# Mutating a helical minibinder against an Ancylostoma family A16 peptidase

The target was a peptidase family A16 protein from Ancylostoma, possibly a single domain of it. Its binding site combined an extended N-terminal segment with a largely hydrophobic patch of helices and adjoining loops.

Target sequence: MSTKQPIRLPKFELPKFSGELECFPEFWDVFSAAVHDNNSVPDTLKFLHLKNCLQGDVELVIRGLSMTEDSYNNAINLLHQRYHRPNFTRNALVNKLKDIKPATESAQSQRNTFSMISAIMIQLDKLEDNSESTVVMQLIRDKFPEYTRTKLAKRQHKHGTVFKTSQLLAALDTIIEQQEAVNYFK

Starting binder, 92 residues: SNSYRGLSVEEAIEILEEMLEEVEEQKEEMREYLRKNDSEFGEILLDILDSLEEKLEELIRSSRRSDNIDFEQFEDLVTFYQILISMVEKVQ

Folding the sequences together gives this model.
Amino acid sequence: MSTKQPIRLPKFELPKFSGELECFPEFWDVFSAAVHDNNSVPDTLKFLHLKNCLQGDVELVIRGLSMTEDSYNNAINLLHQRYHRPNFTRNALVNKLKDIKPATESAQSQRNTFSMISAIMIQLDKLEDNSESTVVMQLIRDKFPEYTRTKLAKRQHKHGTVFKTSQLLAALDTIIEQQEAVNYFK
Amino acid sequence: SNSYRGLSVEEAIEILEEMLEEVEEQKEEMREYLRKNDSEFGEILLDILDSLEEKLEELIRSSRRSDNIDFEQFEDLVTFYQILISMVEKVQ
Repeated sequence: MSTKQPIRLPKFELPKFSGELECFPEFWDVFSAAVHDNNSVPDTLKFLHLKNCLQGDVELVIRGLSMTEDSYNNAINLLHQRYHRPNFTRNALVNKLKDIKPATESAQSQRNTFSMISAIMIQLDKLEDNSESTVVMQLIRDKFPEYTRTKLAKRQHKHGTVFKTSQLLAALDTIIEQQEAVNYFK
Repeated sequence: SNSYRGLSVEEAIEILEEMLEEVEEQKEEMREYLRKNDSEFGEILLDILDSLEEKLEELIRSSRRSDNIDFEQFEDLVTFYQILISMVEKVQ
């Protein structure tokens, strides 16, 4: 059976999920916004589409469910039981952060390192746990050269309290931006 | 999501009518397929095609009556349509 294409709607693409624990929060956020939370779509179609988003061994988690009205909700429960693993996901993300090579003194290297850190911190913020960790914040600080760490310490002193993670990232962004601005005018 | 909110009411209704025409064609193709084949999957999709048809007709009618369009519902139905058509394509 083939479909006619008289309508020029953009193709609908959804995220694929291959089973990496640290990727489940982002997958679920995108799938829920596009599909799960769409009350116009019947649960049977949501289930069929969910199966299409799952790759490899992940599909096997739900393959045995029959096509009943409850099958979609059961599939969601099984996926969350298997992949909503905040402790394991946090550990995987912290290990990624630990493995980032420290930046050199150049503004470009620091910007690249900041971008990788920011991507990881977005994923950490999606976990149901206390995202404020002195270990994580120290790992972040350790990725930057002495000049940047000194500027950061001065900003934290002026702030009067220990930075929250979002404040730490905002301060780093500003310090790197100032270094980029100096290079731009050279 | 934000790609559709710049449409006039008339442009949105035209897109809805094009989706409705495709849904009607897919229903006839599925009925013909099911005459020749036992397919629980095809029967489920036919029921869902009926549901989308009803929702498209209701939105078209209400949008013409009010000269306005509920863009949240419009976007929801576009997504519904896209998902459904992708599944219908897998039936053979």

In the starting model, binder helix 1 lay against target I7 and L9, and helix 2 met target P42, L45, L48 and M67. Helix 3 spanned both parts of the site, from target L9, P10 and F12 to N38, L45, H49 and N52. All structures here were modeled, and the effects on binding are estimates that no experiment has tested. Each candidate carried mutations in the binder and was compared with the baseline, the best design up to that point.

1. E22Q/D76T/S86H gave a large predicted loss. Binder D76, on helix 3, had rested against target N38 and formed a backbone hydrogen bond with it, whereas binder E22 and S86 had no stable partners. The candidate could not be placed reliably on the target. A β-branched threonine may have suited the helix poorly, but its effect could not be separated from the others.

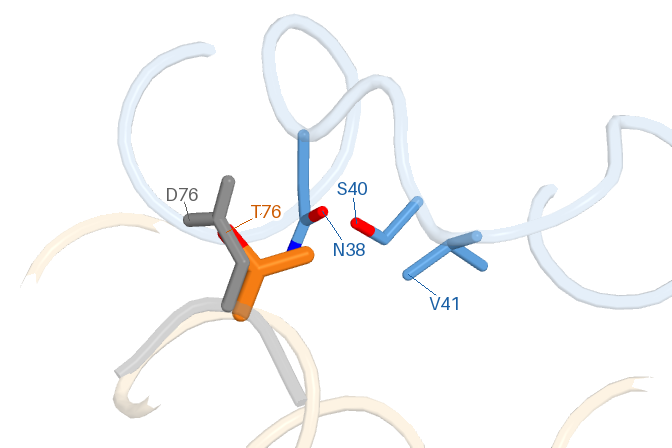
D76T overlaid on the baseline pose near target N38, S40 and V41, with the old side chain gray, the new one orange and target residues blue. The close-ups each come from a single predicted structure, whose polar contacts are dashed; a bond that most other predictions lack is treated as absent in the text.

2. I48E/I85T/Q92N was also expected to hurt badly. Binder I48, on helix 2, had covered target P42 and L45, while binder I85 and Q92 made no lasting contact. No dependable pose emerged. Putting a carboxylate against two nonpolar side chains was a plausible cause, since it would shed water without gaining a partner.

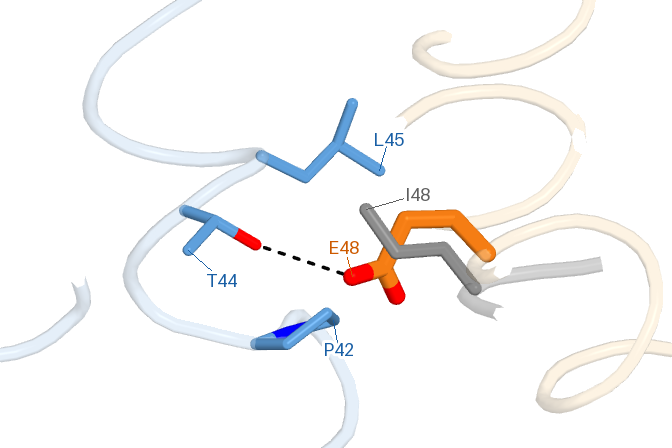
I48E beside target P42, T44 and L45.

3. D76L/Y81L/I85L, all on helix 3, brought a large predicted loss. The leucines replaced the polar residue at target N38, the aromatic ring on target L9 and an isoleucine with no steady partner. The binding mode became uncertain, suggesting that generic hydrophobicity was a poor substitute for shape and polarity here.

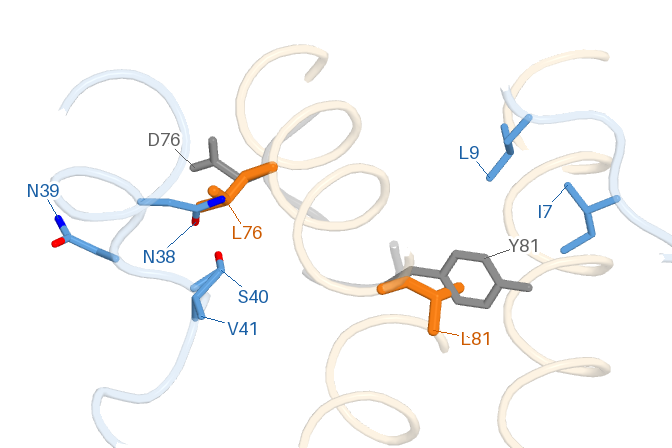
D76L and Y81L overlaid on the baseline pose, with target I7, L9, N38 and S40.

4. Y4H/E18D/E25R/L84I was expected to hurt severely. In the baseline, binder E18 lay on target I7 and binder L84 on target L45. Binder Y4 only grazed target L9 and P10, and binder E25 had no regular contact. A shorter acid at 18 or altered branching at 84 could have spoiled the fit, but there was no trustworthy complex to check.

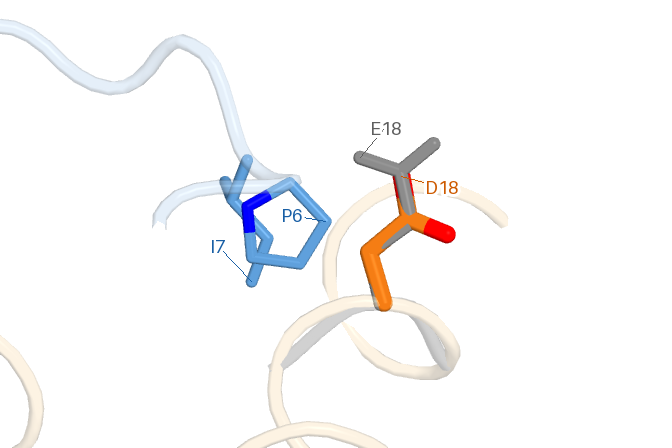
E18D overlaid on the baseline pose beside target P6 and I7.

5. I85S alone produced a predicted gain and became the baseline. Neither side chain at this helix 3 position held a steady target contact, although binder V78 now packed against target L9. Removing an unpartnered hydrophobic group may have let the helix settle differently against the N-terminal segment. The contacts offered no more direct explanation.

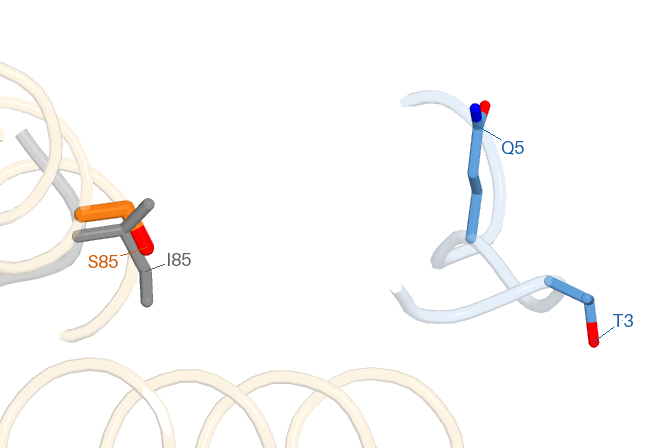
I85S with target T3 and Q5.

6. D76N/T79I/M87F was expected to help, and all three helix 3 mutations were carried forward. Binder N76 kept the packing and backbone hydrogen bond with target N38 while dropping the charge. Isoleucine at 79 retained target F12 and also reached A34. Phenylalanine at 87 kept the methionine's contacts with target L48, H49 and N52 and added L45. Fuller coverage of the hydrophobic patch probably outweighed the loss of two contacts, binder Y4 with target L9 and binder I44 with target M67, though no single mutation could be credited.

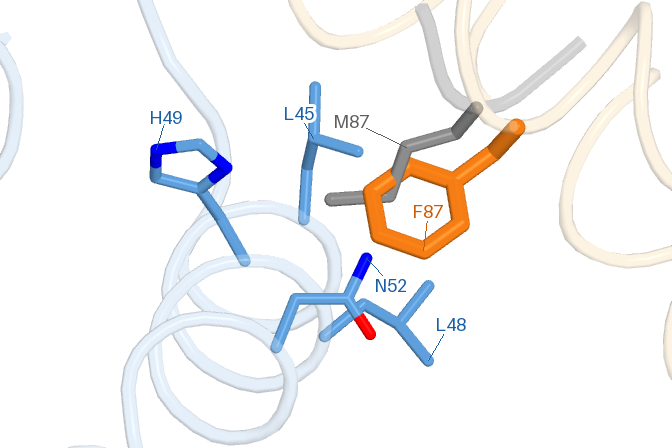
M87F among target L45, L48, H49 and N52.

7. A large predicted loss followed from F80Y/Q82K/F87W. All three positions lay on the binding face of helix 3. Binder F80 had nestled among target S40, V41, P42 and L45, binder Q82 had hydrogen-bonded to the backbone of target P10, and binder F87 had covered the patch around target L48. The candidate found no convincing pose. A buried hydroxyl, a disrupted hydrogen bond or an oversized ring could each have contributed.

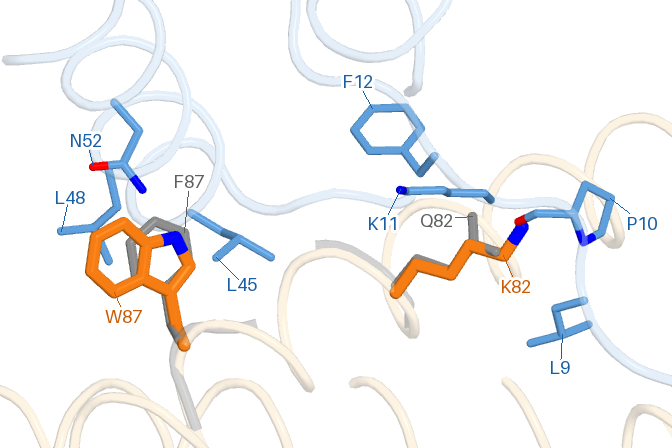
F87W and Q82K overlaid on the baseline pose, with target P10, F12, L45, L48 and N52.

8. Y4L/I15Y/L45V/L84R was expected to hurt. Arginine at 84 gave up the leucine's packing on target L45, and valine at binder position 45 lost a faint contact with target L48. Tyrosine at 15 still met target I7, while leucine at 4 left target P10 and merely brushed L9. New contacts formed with target L14 and N52, but binder F41, I48 and Q73 let go of target L48, P42 and S40, respectively. The pattern suggested looser packing over the helical patch.

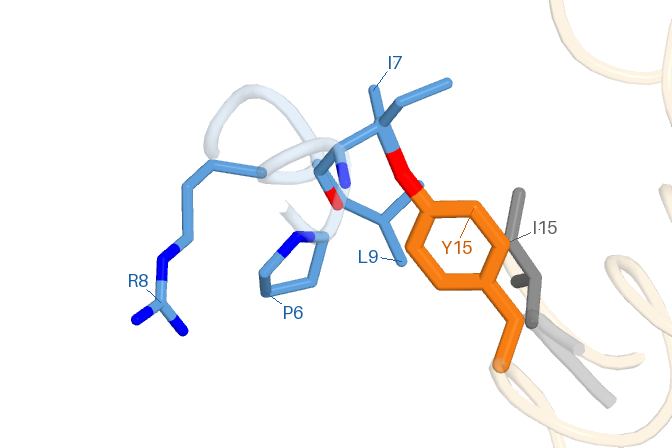
I15Y alongside target P6, I7, R8 and L9.

9. With S3L/E18I/I79Q, the predicted loss was large. Binder S3 had only skimmed target P10, binder E18 had leaned on target P6, and binder I79 had bridged target F12 and A34. A polar amide seemed a poor match for that last pair, although the complex was too uncertain to confirm it.

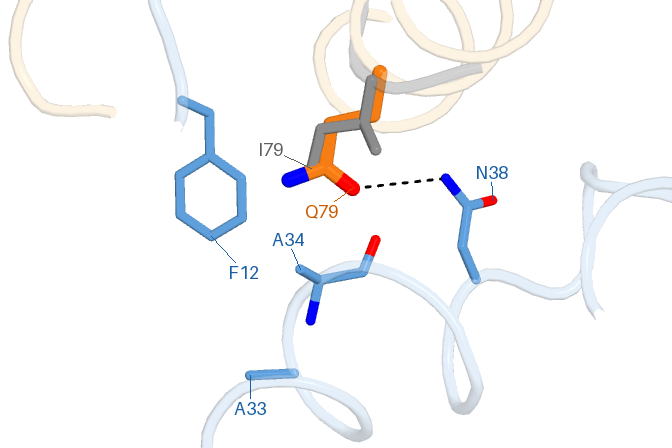
I79Q near target F12, A34 and N38.

10. M19W/N76A/I79Q/F87S was expected to hurt greatly. Every mutation altered an interface residue: binder M19 on target L9, binder N76 on target N38, and binder I79 and F87 on the hydrophobic patch. No reliable pose remained. Serine could hardly cover the surface that phenylalanine had, so lost nonpolar packing was a likely contributor.

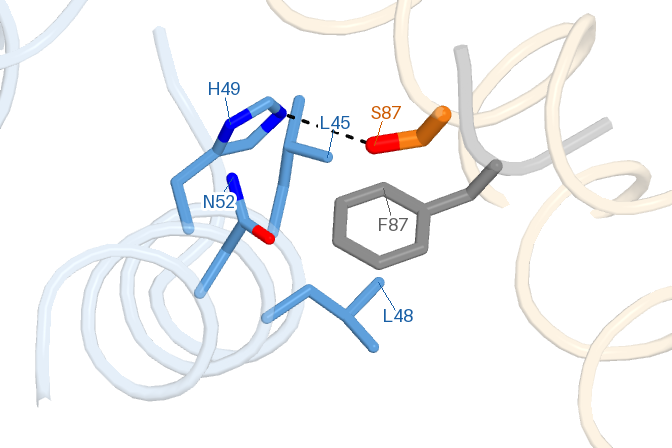
F87S facing target L45, L48, H49 and N52.

11. Q92L left predicted binding essentially unchanged and was not kept. The binder's last residue had no persistent target contact in either form. Elsewhere, binder I48 picked up target T44 and binder E18 lost target P6, with no evident net effect.

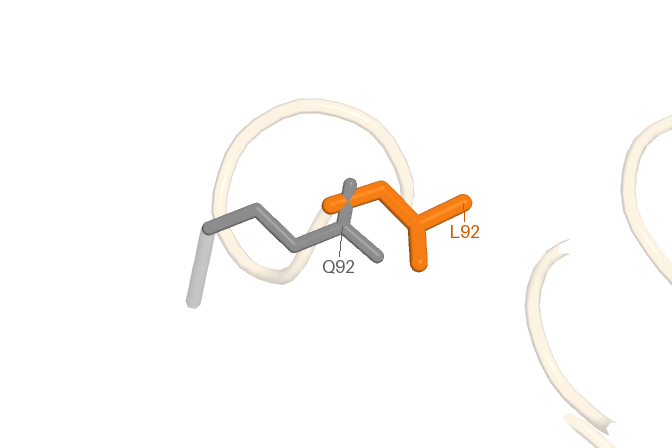
Q92L, with no target residue close enough to be drawn.

12. S3F/E18I/K55Y/I83L led to a large predicted loss. Binder I83 had sat between target F12, L45 and H49, where the two parts of the site met. Binder K55 had touched target S40, binder E18 target P6, and binder S3, lightly, target P10. The candidate had no well-defined placement. Even an isomer might have fitted poorly at 83, but the other mutations could equally have been responsible.

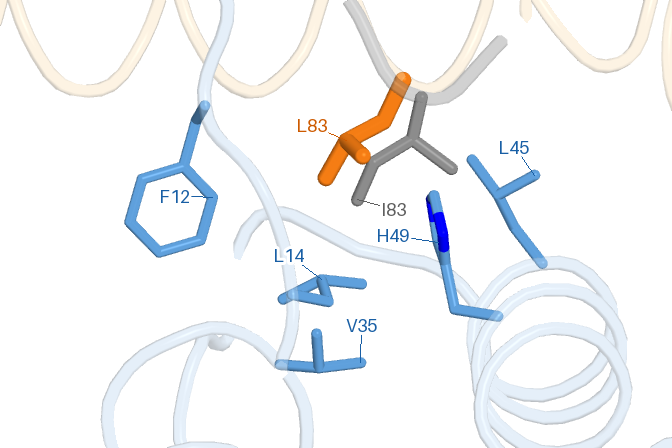
I83L among target F12, V35, L45 and H49.

13. E21A/E22Y/S86M/K90R yielded a predicted gain and was adopted as the baseline. On helix 1, tyrosine at 22 packed against target T3 and K4, where glutamate had made no stable contact, and position 21 stayed out of the interface. On helix 3, binder M86 lightly touched target F12 and H49, and binder R90 grazed target N52 as the lysine had. Binder Y4 also regained target L9, and binder I15 met target R8. Better engagement of the N-terminal segment was a reasonable explanation, though the tyrosine was never tested alone.

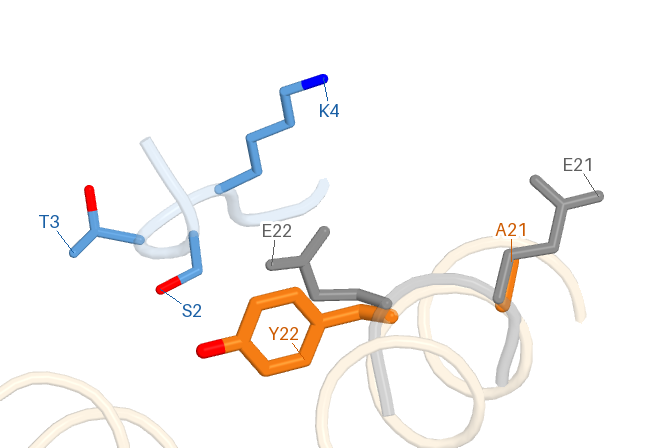
E22Y and E21A with target S2, T3 and K4.

14. I15R/I48M/Y81F/I83V was expected to hurt substantially. Arginine at 15 brought a positive charge to a position that had contacted target R8, and methionine at 48 changed the shape offered to target P42 and L45. Binder Y81, which had lain on target Q5, P6 and L9, lost its hydroxyl, and valine at 83 left less bulk for target F12, L45 and H49. Without a credible pose, repulsion and underpacking both remained conjectures.

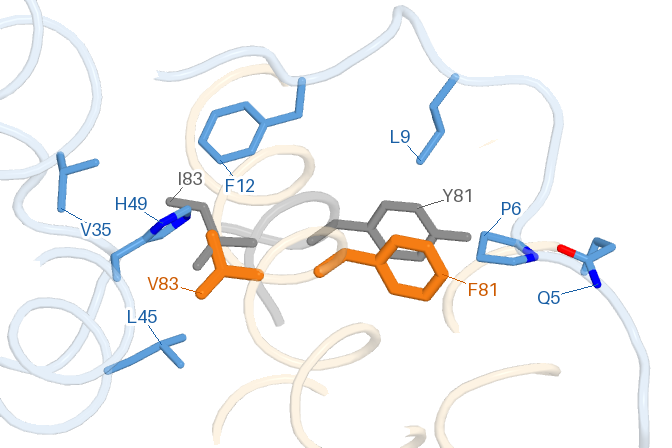
I83V and Y81F with target Q5, P6, L9, F12, L45 and H49.

15. Q82W on its own gave a predicted loss. The tryptophan spread from helix 3 over target L9, P10, K11 and F12, but the glutamine's hydrogen bond to the backbone of target P10 disappeared, as did the contact between binder Y81 and target Q5. Broader packing apparently did not compensate for a well-placed polar interaction.

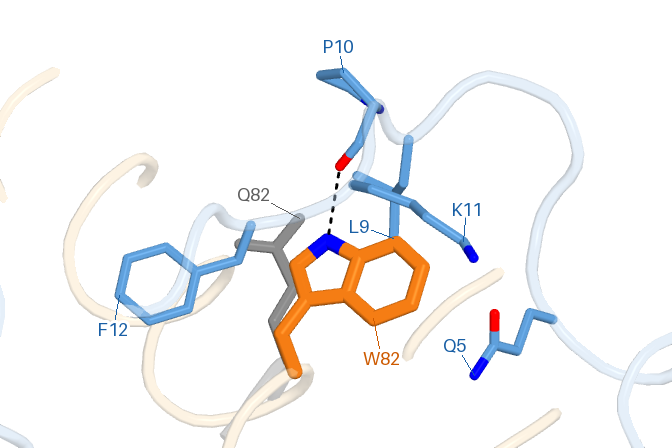
Q82W against target L9, P10, K11 and F12.

The best design overall was candidate 13, which carried E21A/E22Y/D76N/T79I/I85S/S86M/M87F/K90R relative to the start. It showed a large predicted gain over the starting binder, and its interface was modeled with confidence.

Final sequence: SNSYRGLSVEEAIEILEEMLAYVEEQKEEMREYLRKNDSEFGEILLDILDSLEEKLEELIRSSRRSDNIDFEQFENLVIFYQILSMFVERVQ

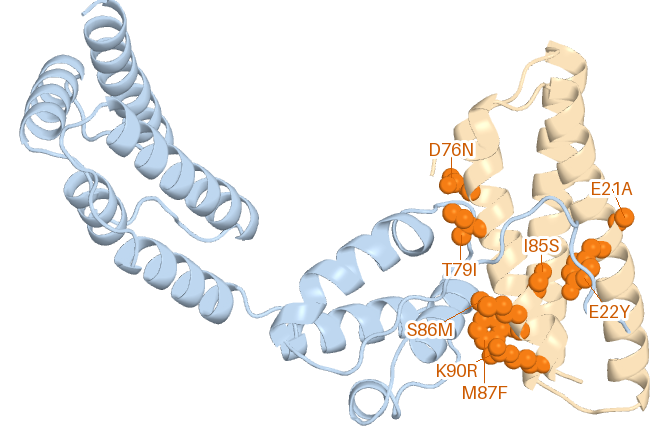
The final complex, with the target pale blue, the binder pale orange and side chains that differ from the start as orange spheres.

The predictions favored a binder whose helix 3 presented closely fitted hydrophobic side chains: I79 against target F12 and A34, F80 against target V41, P42 and L45, I83 between target F12, L45 and H49, L84 on target L45, and F87 across target L45, L48, H49 and N52. Binder F41, I44 and I48 extended this surface from helix 2. At its edges the models favored neutral amides, with binder N76 at target N38 and binder Q82 bonding to the backbone of target P10, the latter supported by a single mutation.

Along the target's N-terminal segment, the favored design offered nonpolar and aromatic packing, with binder M19, V78 and Y81 around target L9 and binder Y22 on target T3 and K4. Binder E14 and E18 formed salt bridges with target R8, and serine was preferred to isoleucine at binder position 85. The predictions argued against trading the hydrogen bond at 82 for bulk. Less directly, because these mutations came in groups, they also disfavored charges at binder positions 48 and 84, glutamine at 79, serine or tryptophan at 87, and even conservative replacements at 18, 80, 81 and 83.